Computed binding of nanobody variants to polypeptide deformylase

Target, polypeptide deformylase (Terrabacteria group): MQRTIVTDTSFLSRPSDPADPADPLDAAIAQDLKETLAAHREECVGMAANMIGEPKRVIAFVDEGLGSAITVMFNPQITAADGEYDACEGCLSLHGERHTPRFRRIEVDYTTRKGRARHATFTDWTAQIIQHEIDHCNGVLI

Starting binder, a nanobody numbered sequentially along its chain: QVQLQESGGGLVQAGGSLRLSCAASGSNGANNRMGWYRQAPGKQREFVAISQGGQQIQAGSVKGRFTISRDNAKNTVYLQMNSLEPEDTAVYYCNVFIAGENYWGQGTQVTVSA

The two are predicted to dock like this:
Amino acid sequence: MQRTIVTDTSFLSRPSDPADPADPLDAAIAQDLKETLAAHREECVGMAANMIGEPKRVIAFVDEGLGSAITVMFNPQITAADGEYDACEGCLSLHGERHTPRFRRIEVDYTTRKGRARHATFTDWTAQIIQHEIDHCNGVLI
Amino acid sequence: QVQLQESGGGLVQAGGSLRLSCAASGSNGANNRMGWYRQAPGKQREFVAISQGGQQIQAGSVKGRFTISRDNAKNTVYLQMNSLEPEDTAVYYCNVFIAGENYWGQGTQVTVSA
């Protein structure tokens, strides 16, 4: 189900809780997040679950390396990073753009919707999107 | 205004350990980015580690040897440096990134002898 985009900065500033893809409620959150991102595809390349009112560590993003499929990650954690640069980013939940340091290369641990543990390397634009959505999971307003 | 005070640097033999600390004063949130950078003579300042929103990230070159940690009650970030090598010799700088602005400490010297 497509959800309303949250703009309450007090809510968005709260760190999100771990999520479990085997929990039917968390699986439903992940599905709604995917559908909400798909509905905003023309202006948005990634979302965290708190943007749809669910303070859970689930992110979704458009993975252009996979033919623009939407990838979902549970409990994503960056474990290594290299190649720092200054980025300028916006968000559907916030007005304007903000500058923030980003890394060109990241290593990420996460769980898939099927419950499989993964460790993967992401670079460039995809890495920037993932970093942005993890910031939301951590209550960072970006 | 954020002010940063580093401590814990010094001289150590290769294979040894040091723990750096950085206390921040002024307004600072638990979700702000705090971290460590280093600069060796004749080199550009390079990323070492950051802590942000409960996430701890190390540069690939120090992963497995250095660990960043944070005490939000004291507004203090730590860098535990193990298995030190002569190539780790540098001035280590504490950094805080808040609201689009970087704040830097004055640096603490770490020297690793063979």
């Amino acid at each position: 189900m497509q959800r309303t985009i949250v703009t309450d900065t007090s809510f968005l500033s709260r760190p999100s809780d771990p999520a479990d893809p085997a929990d039917p409620l968390d699986a439903a959150i992940a599905q709604d997040l995917k559908e909400t991102l798909a509905a905003h595809r023309e202006e948005c390349v990634g979302m965290a679950a708190n943007m749809i009112g669910e303070p859970k560590r689930v992110i979704a993003f458009v993975d252009e390396g996979l033919g623009s499929a939407i990838t979902v990650m549970f409990n994503p954690q960056i474990t290594a990073a290299d190649g720092e640069y200054d980025a300028c980013e916006g968000c559907l939940s916030l007005h304007g753009e903000r500058h923030t340091p980003r890394f060109r290369r990241i290593e990420v641990d996460y769980t898939t919707r099927k419950g499989r543990a993964r460790h993967a390397t992401f670079t460039d634009w995809t890495a920037q999107i993932i970093q942005h959505e993890i910031d939301h999971c951590n209550g960072v307003l970006i | 205004q954020v002010q940063l005070q580093e401590s814990g640097g010094g001289l150590v033999q290769a294979g040894g350990s040091l723990r750096l600390s950085c206390a921040a004063s002024g307004s600072n949130g638990a979700n702000n980015r705090m971290g460590w950078y280093r600069q060796a003579p004749g080199k550009q300042r390079e990323f070492v580690a950051i802590s942000q929103g409960g996430q701890q990230i190390q540069a690939g070159s120090v992963k497995g040897r250095f660990t960043i940690s944070r005490d939000n009650a004291k507004n203090t970030v730590y860098l535990q440096m193990n298995s030190l090598e002569p190539e780790d010799t540098a001035v280590y700088y504490c950094n805080v990134f808040i609201a689009g602005e970087n704040y830097w400490g004055q640096g603490t010297q770490v020297t690793v002898s063979a």

All structures described here were modelled, and every effect on binding was a computed judgement drawn from how a structure prediction model rated the interface, not a measurement.

1. Introducing p.Gln58Val into the binder was predicted to raise its affinity for the target. Residue 58 lies in CDR2, where Gln58 of the starting design paired backbone to backbone with the target's Ala81, on a strand. Val58 kept that pairing, which does not depend on the side chain. Elsewhere, the binder's Lys63 no longer packed against the target's Ala80. The listed contacts therefore do not account for the gain; possibly an apolar side chain suited this alanine-containing strand better than a polar amide. The variant became the current lead.

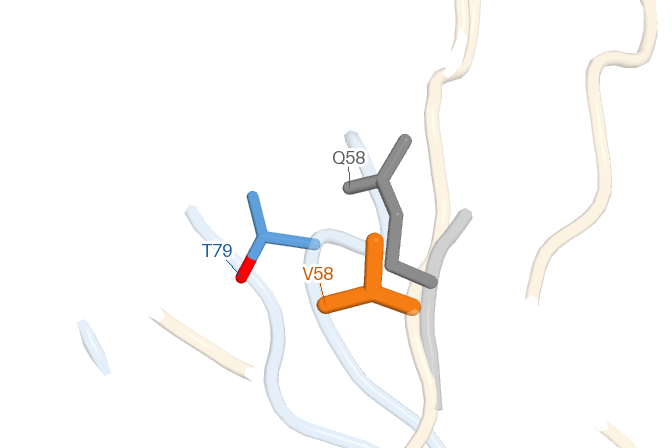
Close-up of p.Gln58Val, with the old side chain in gray, the new one in orange and the target's Thr79 in blue. The close-ups each come from a single predicted structure, whose polar contacts are dashed; the text counts only contacts that most of the models share.

2. The variant p.Gln55Trp/p.Val58Ile was computed to be strongly destabilizing for binding relative to the current lead. Both positions are in CDR2. Gln55 had packed against the target's Gln77 and Ile78, and its side chain had hydrogen-bonded to the backbone of Ile78; Val58 had held the backbone pairing with Ala81. In the variant, neither Trp55 nor Ile58 could be placed reliably against the target. Tryptophan is much bulkier than glutamine and may not have fitted, but the two mutations were made together and their effects cannot be separated. The current lead was retained.

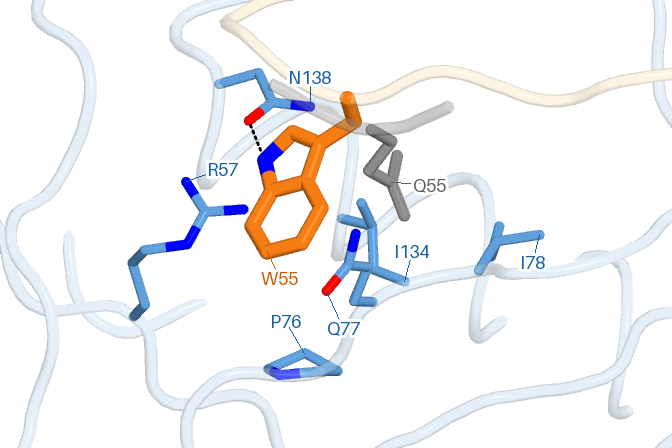
Close-up of p.Gln55Trp, with the target's Arg57, Pro76, Gln77, Ile78, Ile134 and Asn138.

3. The predicted effect of p.Asn31Glu/p.Val58Glu on binding was strongly unfavorable. Asn31, in CDR1, had used its side chain to hydrogen-bond to the backbone of the target's Asn138 in the current lead, while Val58, in CDR2, had paired through its backbone with Ala81. Glu31 kept only a slight contact with the target's Val140, and Glu58 only grazed Thr79, Ala80 and Ala81, without the backbone pairing. A charged carboxylate is probably a poor match for the small apolar alanines, although the share of the loss due to each mutation remains unknown. Neither was carried forward.

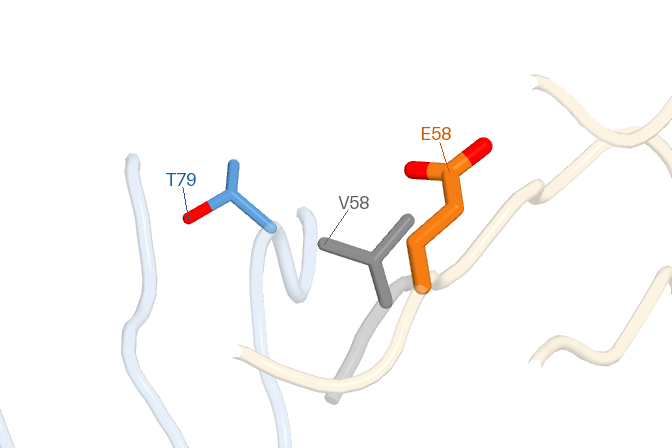
Close-up of p.Val58Glu, with the target's Thr79.

4. The grip of the p.Gln52Tyr/p.Phe97Trp variant on the target was predicted to tighten. Gln52, in CDR2, had made only marginal contact with the target's Asp135, Asn138 and Val140; Tyr52 formed a hydrogen bond to Asp135, on a helix. In CDR3, Phe97 had packed on Pro101 alone, whereas Trp97 also covered His99 and Thr100 on the same target strand. The binder's Arg33 and Lys63 gained hydrogen bonds to Thr100 and Thr79 respectively, while Gln55 lost its bond to the backbone of Ile78. A larger aromatic surface and a new polar contact may both have helped, but the pair does not show which mattered. Both mutations entered the current lead.

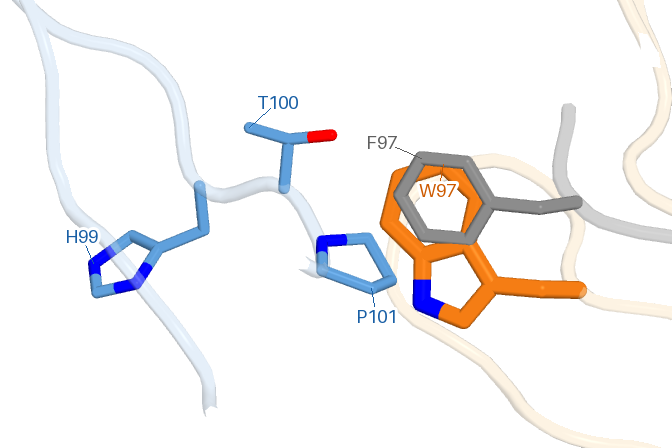
Close-up of p.Phe97Trp, with the target's His99, Thr100 and Pro101.

5. Introducing p.Ile57Leu into the binder was predicted to lower its affinity for the target greatly. Ile57, in CDR2, had packed on the target's Ile78, Ala80 and Ala81. Leu57 still met Ile78 and Ala81 but exchanged Ala80 for Phe103. The two side chains are equally apolar and have the same number of atoms, so the difference presumably lay in their shape: isoleucine branches next to the backbone, leucine one carbon further out. Even so, such a modest change in contacts does not fully explain so large a loss. The current lead was unchanged.

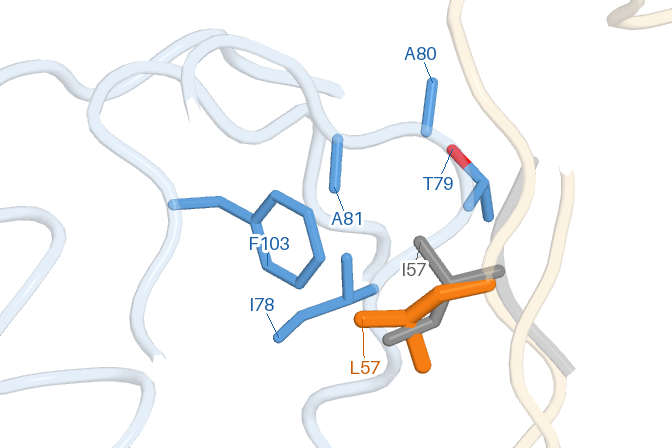
Close-up of p.Ile57Leu, with the target's Ile78, Thr79, Ala80, Ala81 and Phe103.

6. The variant p.Arg33Lys was computed to be strongly destabilizing for binding. In the current lead, the side chain of Arg33, in CDR1, hydrogen-bonded to the target's Thr100 and to the backbone of Pro101, and it packed on Pro101, despite lying close to the like-charged Arg102. Lys33 retained the proximity to Arg102 but none of the favorable contacts. The binder's Ile50 also lost its packing on Phe103, and Lys63 its bond to Thr79, although Gln55 regained its bond to the backbone of Ile78. Positive charge alone was apparently not enough; lysine has fewer hydrogen-bonding groups than arginine. Arg33 was kept.

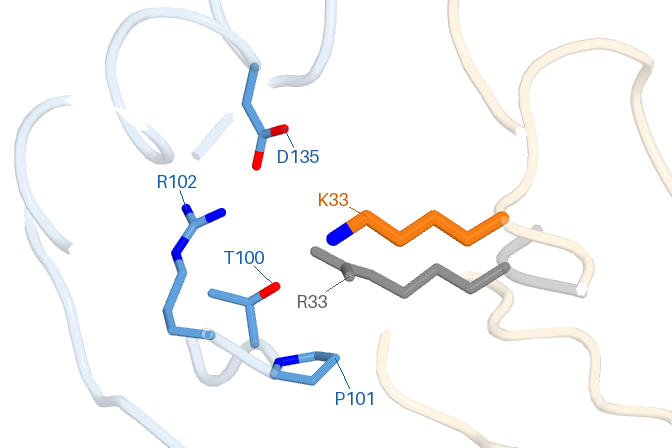
Close-up of p.Arg33Lys, with the target's Thr100, Pro101, Arg102 and Asp135.

7. The predicted effect of p.Gly53Asp on binding was strongly unfavorable. Gly53, in CDR2, had no side chain to offer, but its backbone had hydrogen-bonded to the target's Asn138, near the end of a helix. Asp53 had no reliable placement in the model, and that contact could no longer be relied on. The mutation added both bulk and negative charge where there had been neither, and either may have disturbed the close approach. The current lead kept its glycine.

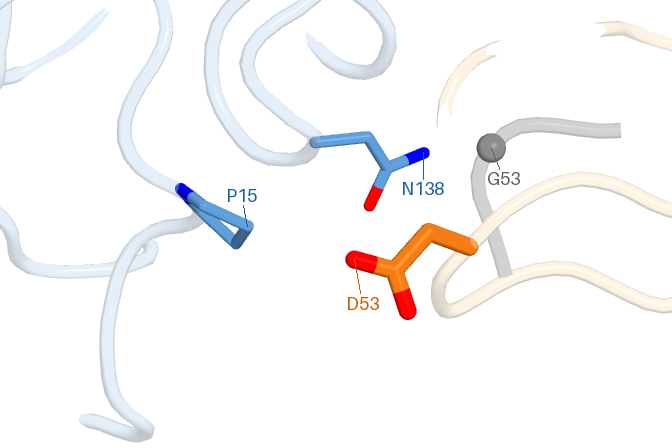
Close-up of p.Gly53Asp, with the target's Pro15 and Asn138.

8. The grip of the p.Trp97Tyr variant on the target was predicted to neither tighten nor loosen appreciably. Trp97, in CDR3, had packed on the target's His99, Thr100 and Pro101, whereas Tyr97 packed on Pro101 only. The smaller aromatic ring thus reached less of the strand at no clear predicted cost, which suggests that an aromatic contact with Pro101 was the more important part. The variant offered no advance, and Trp97 stayed in the current lead.

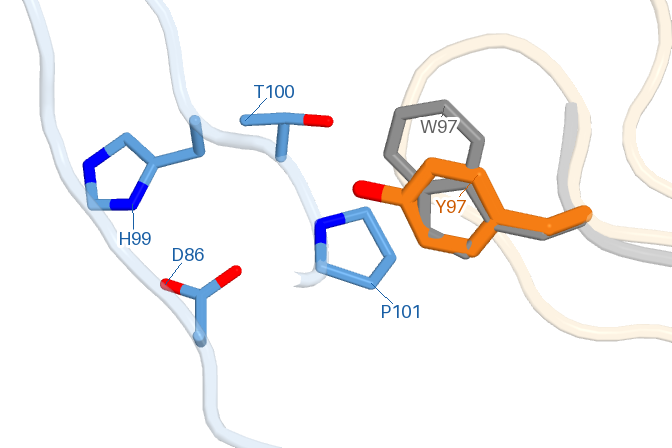
Close-up of p.Trp97Tyr, with the target's Asp86, His99, Thr100 and Pro101.

9. Introducing p.Ile50Val into the binder was predicted to keep its affinity for the target about the same. Ile50, in CDR2, had packed on the target's Phe103, and Val50 did likewise. Both are apolar and branched, so the loss of one methylene group was apparently tolerated. In the same model, however, the binder's Arg33 lost its hydrogen bonds to Thr100 and to the backbone of Pro101 and moved away from Arg102; the contacts do not explain why this carried no predicted penalty. Ile50 was retained.

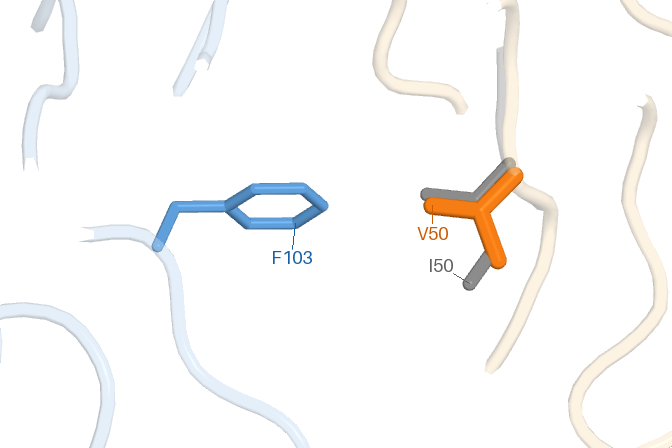
Close-up of p.Ile50Val, with the target's Phe103.

10. The variant p.Tyr52Thr was computed to be strongly destabilizing for binding. In the current lead, Tyr52, in CDR2, hydrogen-bonded to the target's Asp135. Thr52 also carries a hydroxyl group, but it could not be positioned with confidence. Threonine is much smaller and lacks the aromatic ring, so it may have been unable to span the same distance or cover the same surface. Tyr52 remained in the current lead.

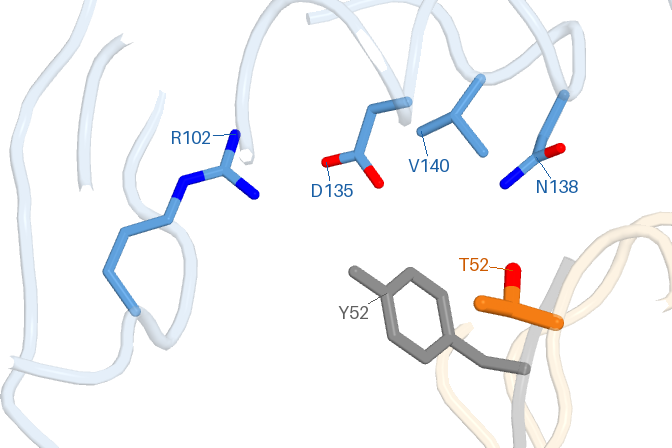
Close-up of p.Tyr52Thr, with the target's Arg102, Asp135, Asn138 and Val140.

11. The predicted effect of p.Gln56Ile on binding was essentially null. Gln56, in CDR2, had made only a fleeting contact with the target's Ile78, and Ile56 did no more. Nearby, the binder's Ile57 gained packing on Phe103 and lost it on Ala80. A side chain at the margin of the interface probably has little influence, whether polar or apolar. The current lead was left as it was.

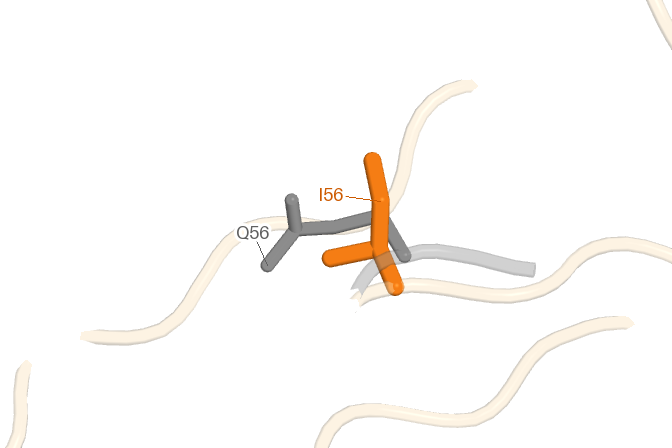
Close-up of p.Gln56Ile, where no target residue is close enough to be drawn.

12. The grip of the p.Arg33Tyr variant on the target was predicted to loosen greatly. Arg33, in CDR1, had held the target's Thr100 and the backbone of Pro101 through hydrogen bonds and had packed on Pro101. Tyr33 had no dependable position in the model. Tyrosine would have removed the like charge near Arg102, but it also has fewer hydrogen-bonding groups than arginine, and that loss may have weighed more. The current lead kept Arg33.

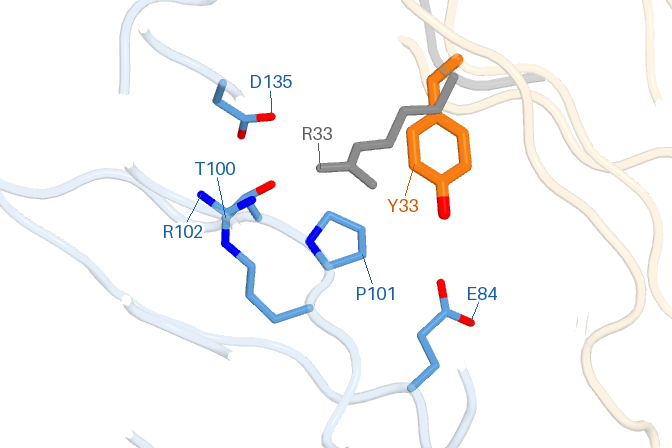
Close-up of p.Arg33Tyr, with the variant laid onto the earlier design's pose and the target's Glu84, Thr100, Pro101, Arg102 and Asp135.

13. Introducing p.Asn102Arg into the binder was predicted to raise its affinity for the target. Asn102, in CDR3, had made no steady contact with the target. Arg102 of the binder formed a salt bridge with the target's Glu84, on a strand. The likely reason is charge: a positive side chain now faced an acidic residue that the neutral asparagine had not engaged. The mutation was added to the current lead.

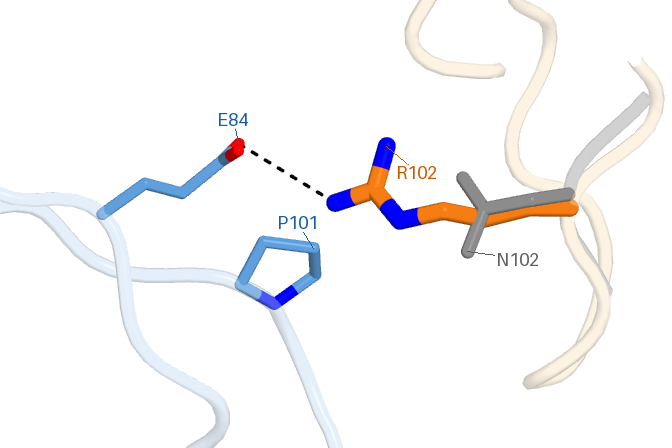
Close-up of p.Asn102Arg, with the target's Glu84 and Pro101.

14. The variant p.Arg33Tyr, now built on the lead carrying the binder's Arg102, was computed to be strongly destabilizing for binding. In this background, Arg33 hydrogen-bonded to the backbone of the target's Pro101 and packed on that residue, again close to the target's Arg102. Tyr33 once more lacked a trustworthy placement. The new salt bridge at binder position 102 evidently did not make tyrosine acceptable at position 33, consistent with a need for arginine's hydrogen-bonding side chain. The current lead stood.

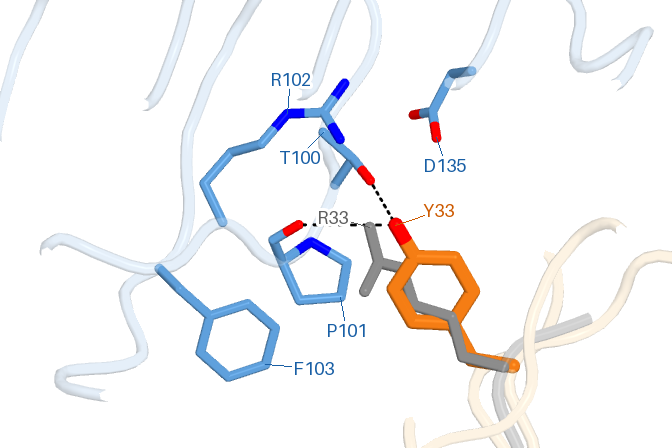
Close-up of p.Arg33Tyr in the background carrying p.Asn102Arg, with the target's Thr100, Pro101, Arg102, Phe103 and Asp135.

15. The predicted effect of p.Arg33Trp/p.Tyr52Asn on binding was strongly unfavorable. Trp33, in CDR1, still packed on the target's Pro101 and hydrogen-bonded to Thr100, but the bond to the backbone of Pro101 was gone. Asn52, in CDR2, kept a hydrogen bond to Asp135 but lost the packing that Tyr52 had provided there. The binder also lost the packing of Asn31 on Val140 and of Ile57 on Ala80, and the backbone hydrogen bond from Gly60 to Asp82; Gln55 gained packing on Ile134. Lost aromatic surface at position 52 may have contributed, but the two mutations cannot be judged separately. Neither was adopted.

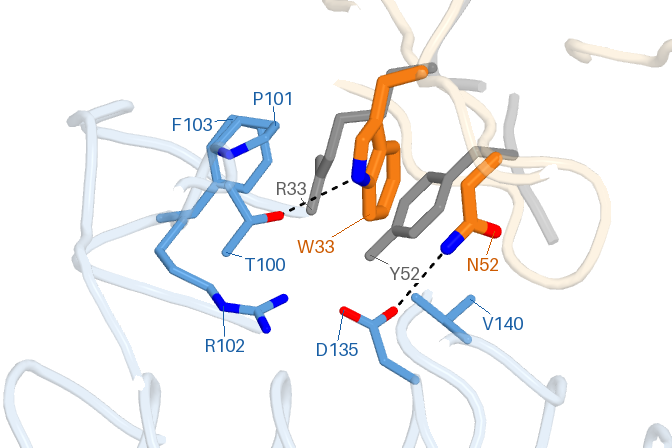
Close-up of p.Arg33Trp/p.Tyr52Asn, with the target's Thr100, Pro101, Arg102, Phe103, Asp135 and Val140.

The best design overall was therefore the lead carrying p.Gln58Val, p.Gln52Tyr, p.Phe97Trp and p.Asn102Arg, predicted to bind far better than the starting binder: QVQLQESGGGLVQAGGSLRLSCAASGSNGANNRMGWYRQAPGKQREFVAISYGGQQIVAGSVKGRFTISRDNAKNTVYLQMNSLEPEDTAVYYCNVWIAGERYWGQGTQVTVSA

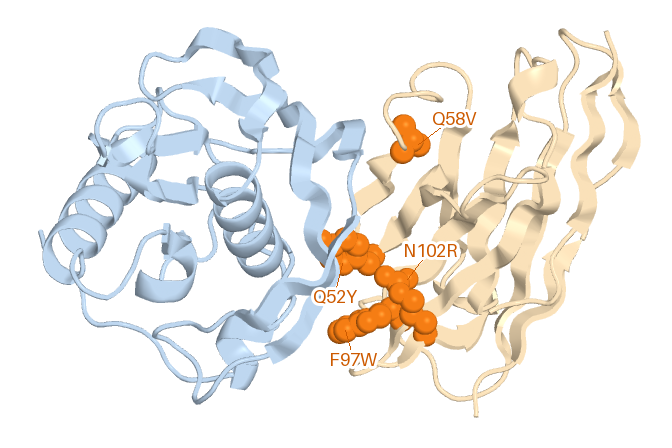
The whole final complex, with the target in pale blue, the binder in pale orange and the side chains that differ from the start as orange spheres.

Taken together, the predictions favored a binder that met the target's strands with apolar and aromatic side chains and placed polar or charged groups at particular points. At position 33, arginine was preferred: lysine and tyrosine each failed alone, and tryptophan failed alongside a second mutation. Its exact hydrogen bonds varied between models, however, so their individual worth is uncertain. Position 57 called for isoleucine rather than leucine, against Ile78, Ala80 and Ala81. Position 58 favored valine over glutamine; isoleucine and glutamate there were tried only in failed pairs.

At position 52, tyrosine suited Asp135 and was clearly preferred to threonine, though its advantage over glutamine was seen only together with p.Phe97Trp. Position 97 appeared to need an aromatic residue against Pro101, with tryptophan and tyrosine about equal. At position 102, arginine opposite Glu84 was favored on its own evidence. Positions 50 and 56 tolerated the changes tried, and so offered little to gain.

The predictions advised against an aspartate in place of Gly53, and against trading Arg33 for another residue merely because it was positively charged or aromatic. Glutamate at position 31 and tryptophan at position 55 are also best treated with caution, although each was tested only in combination.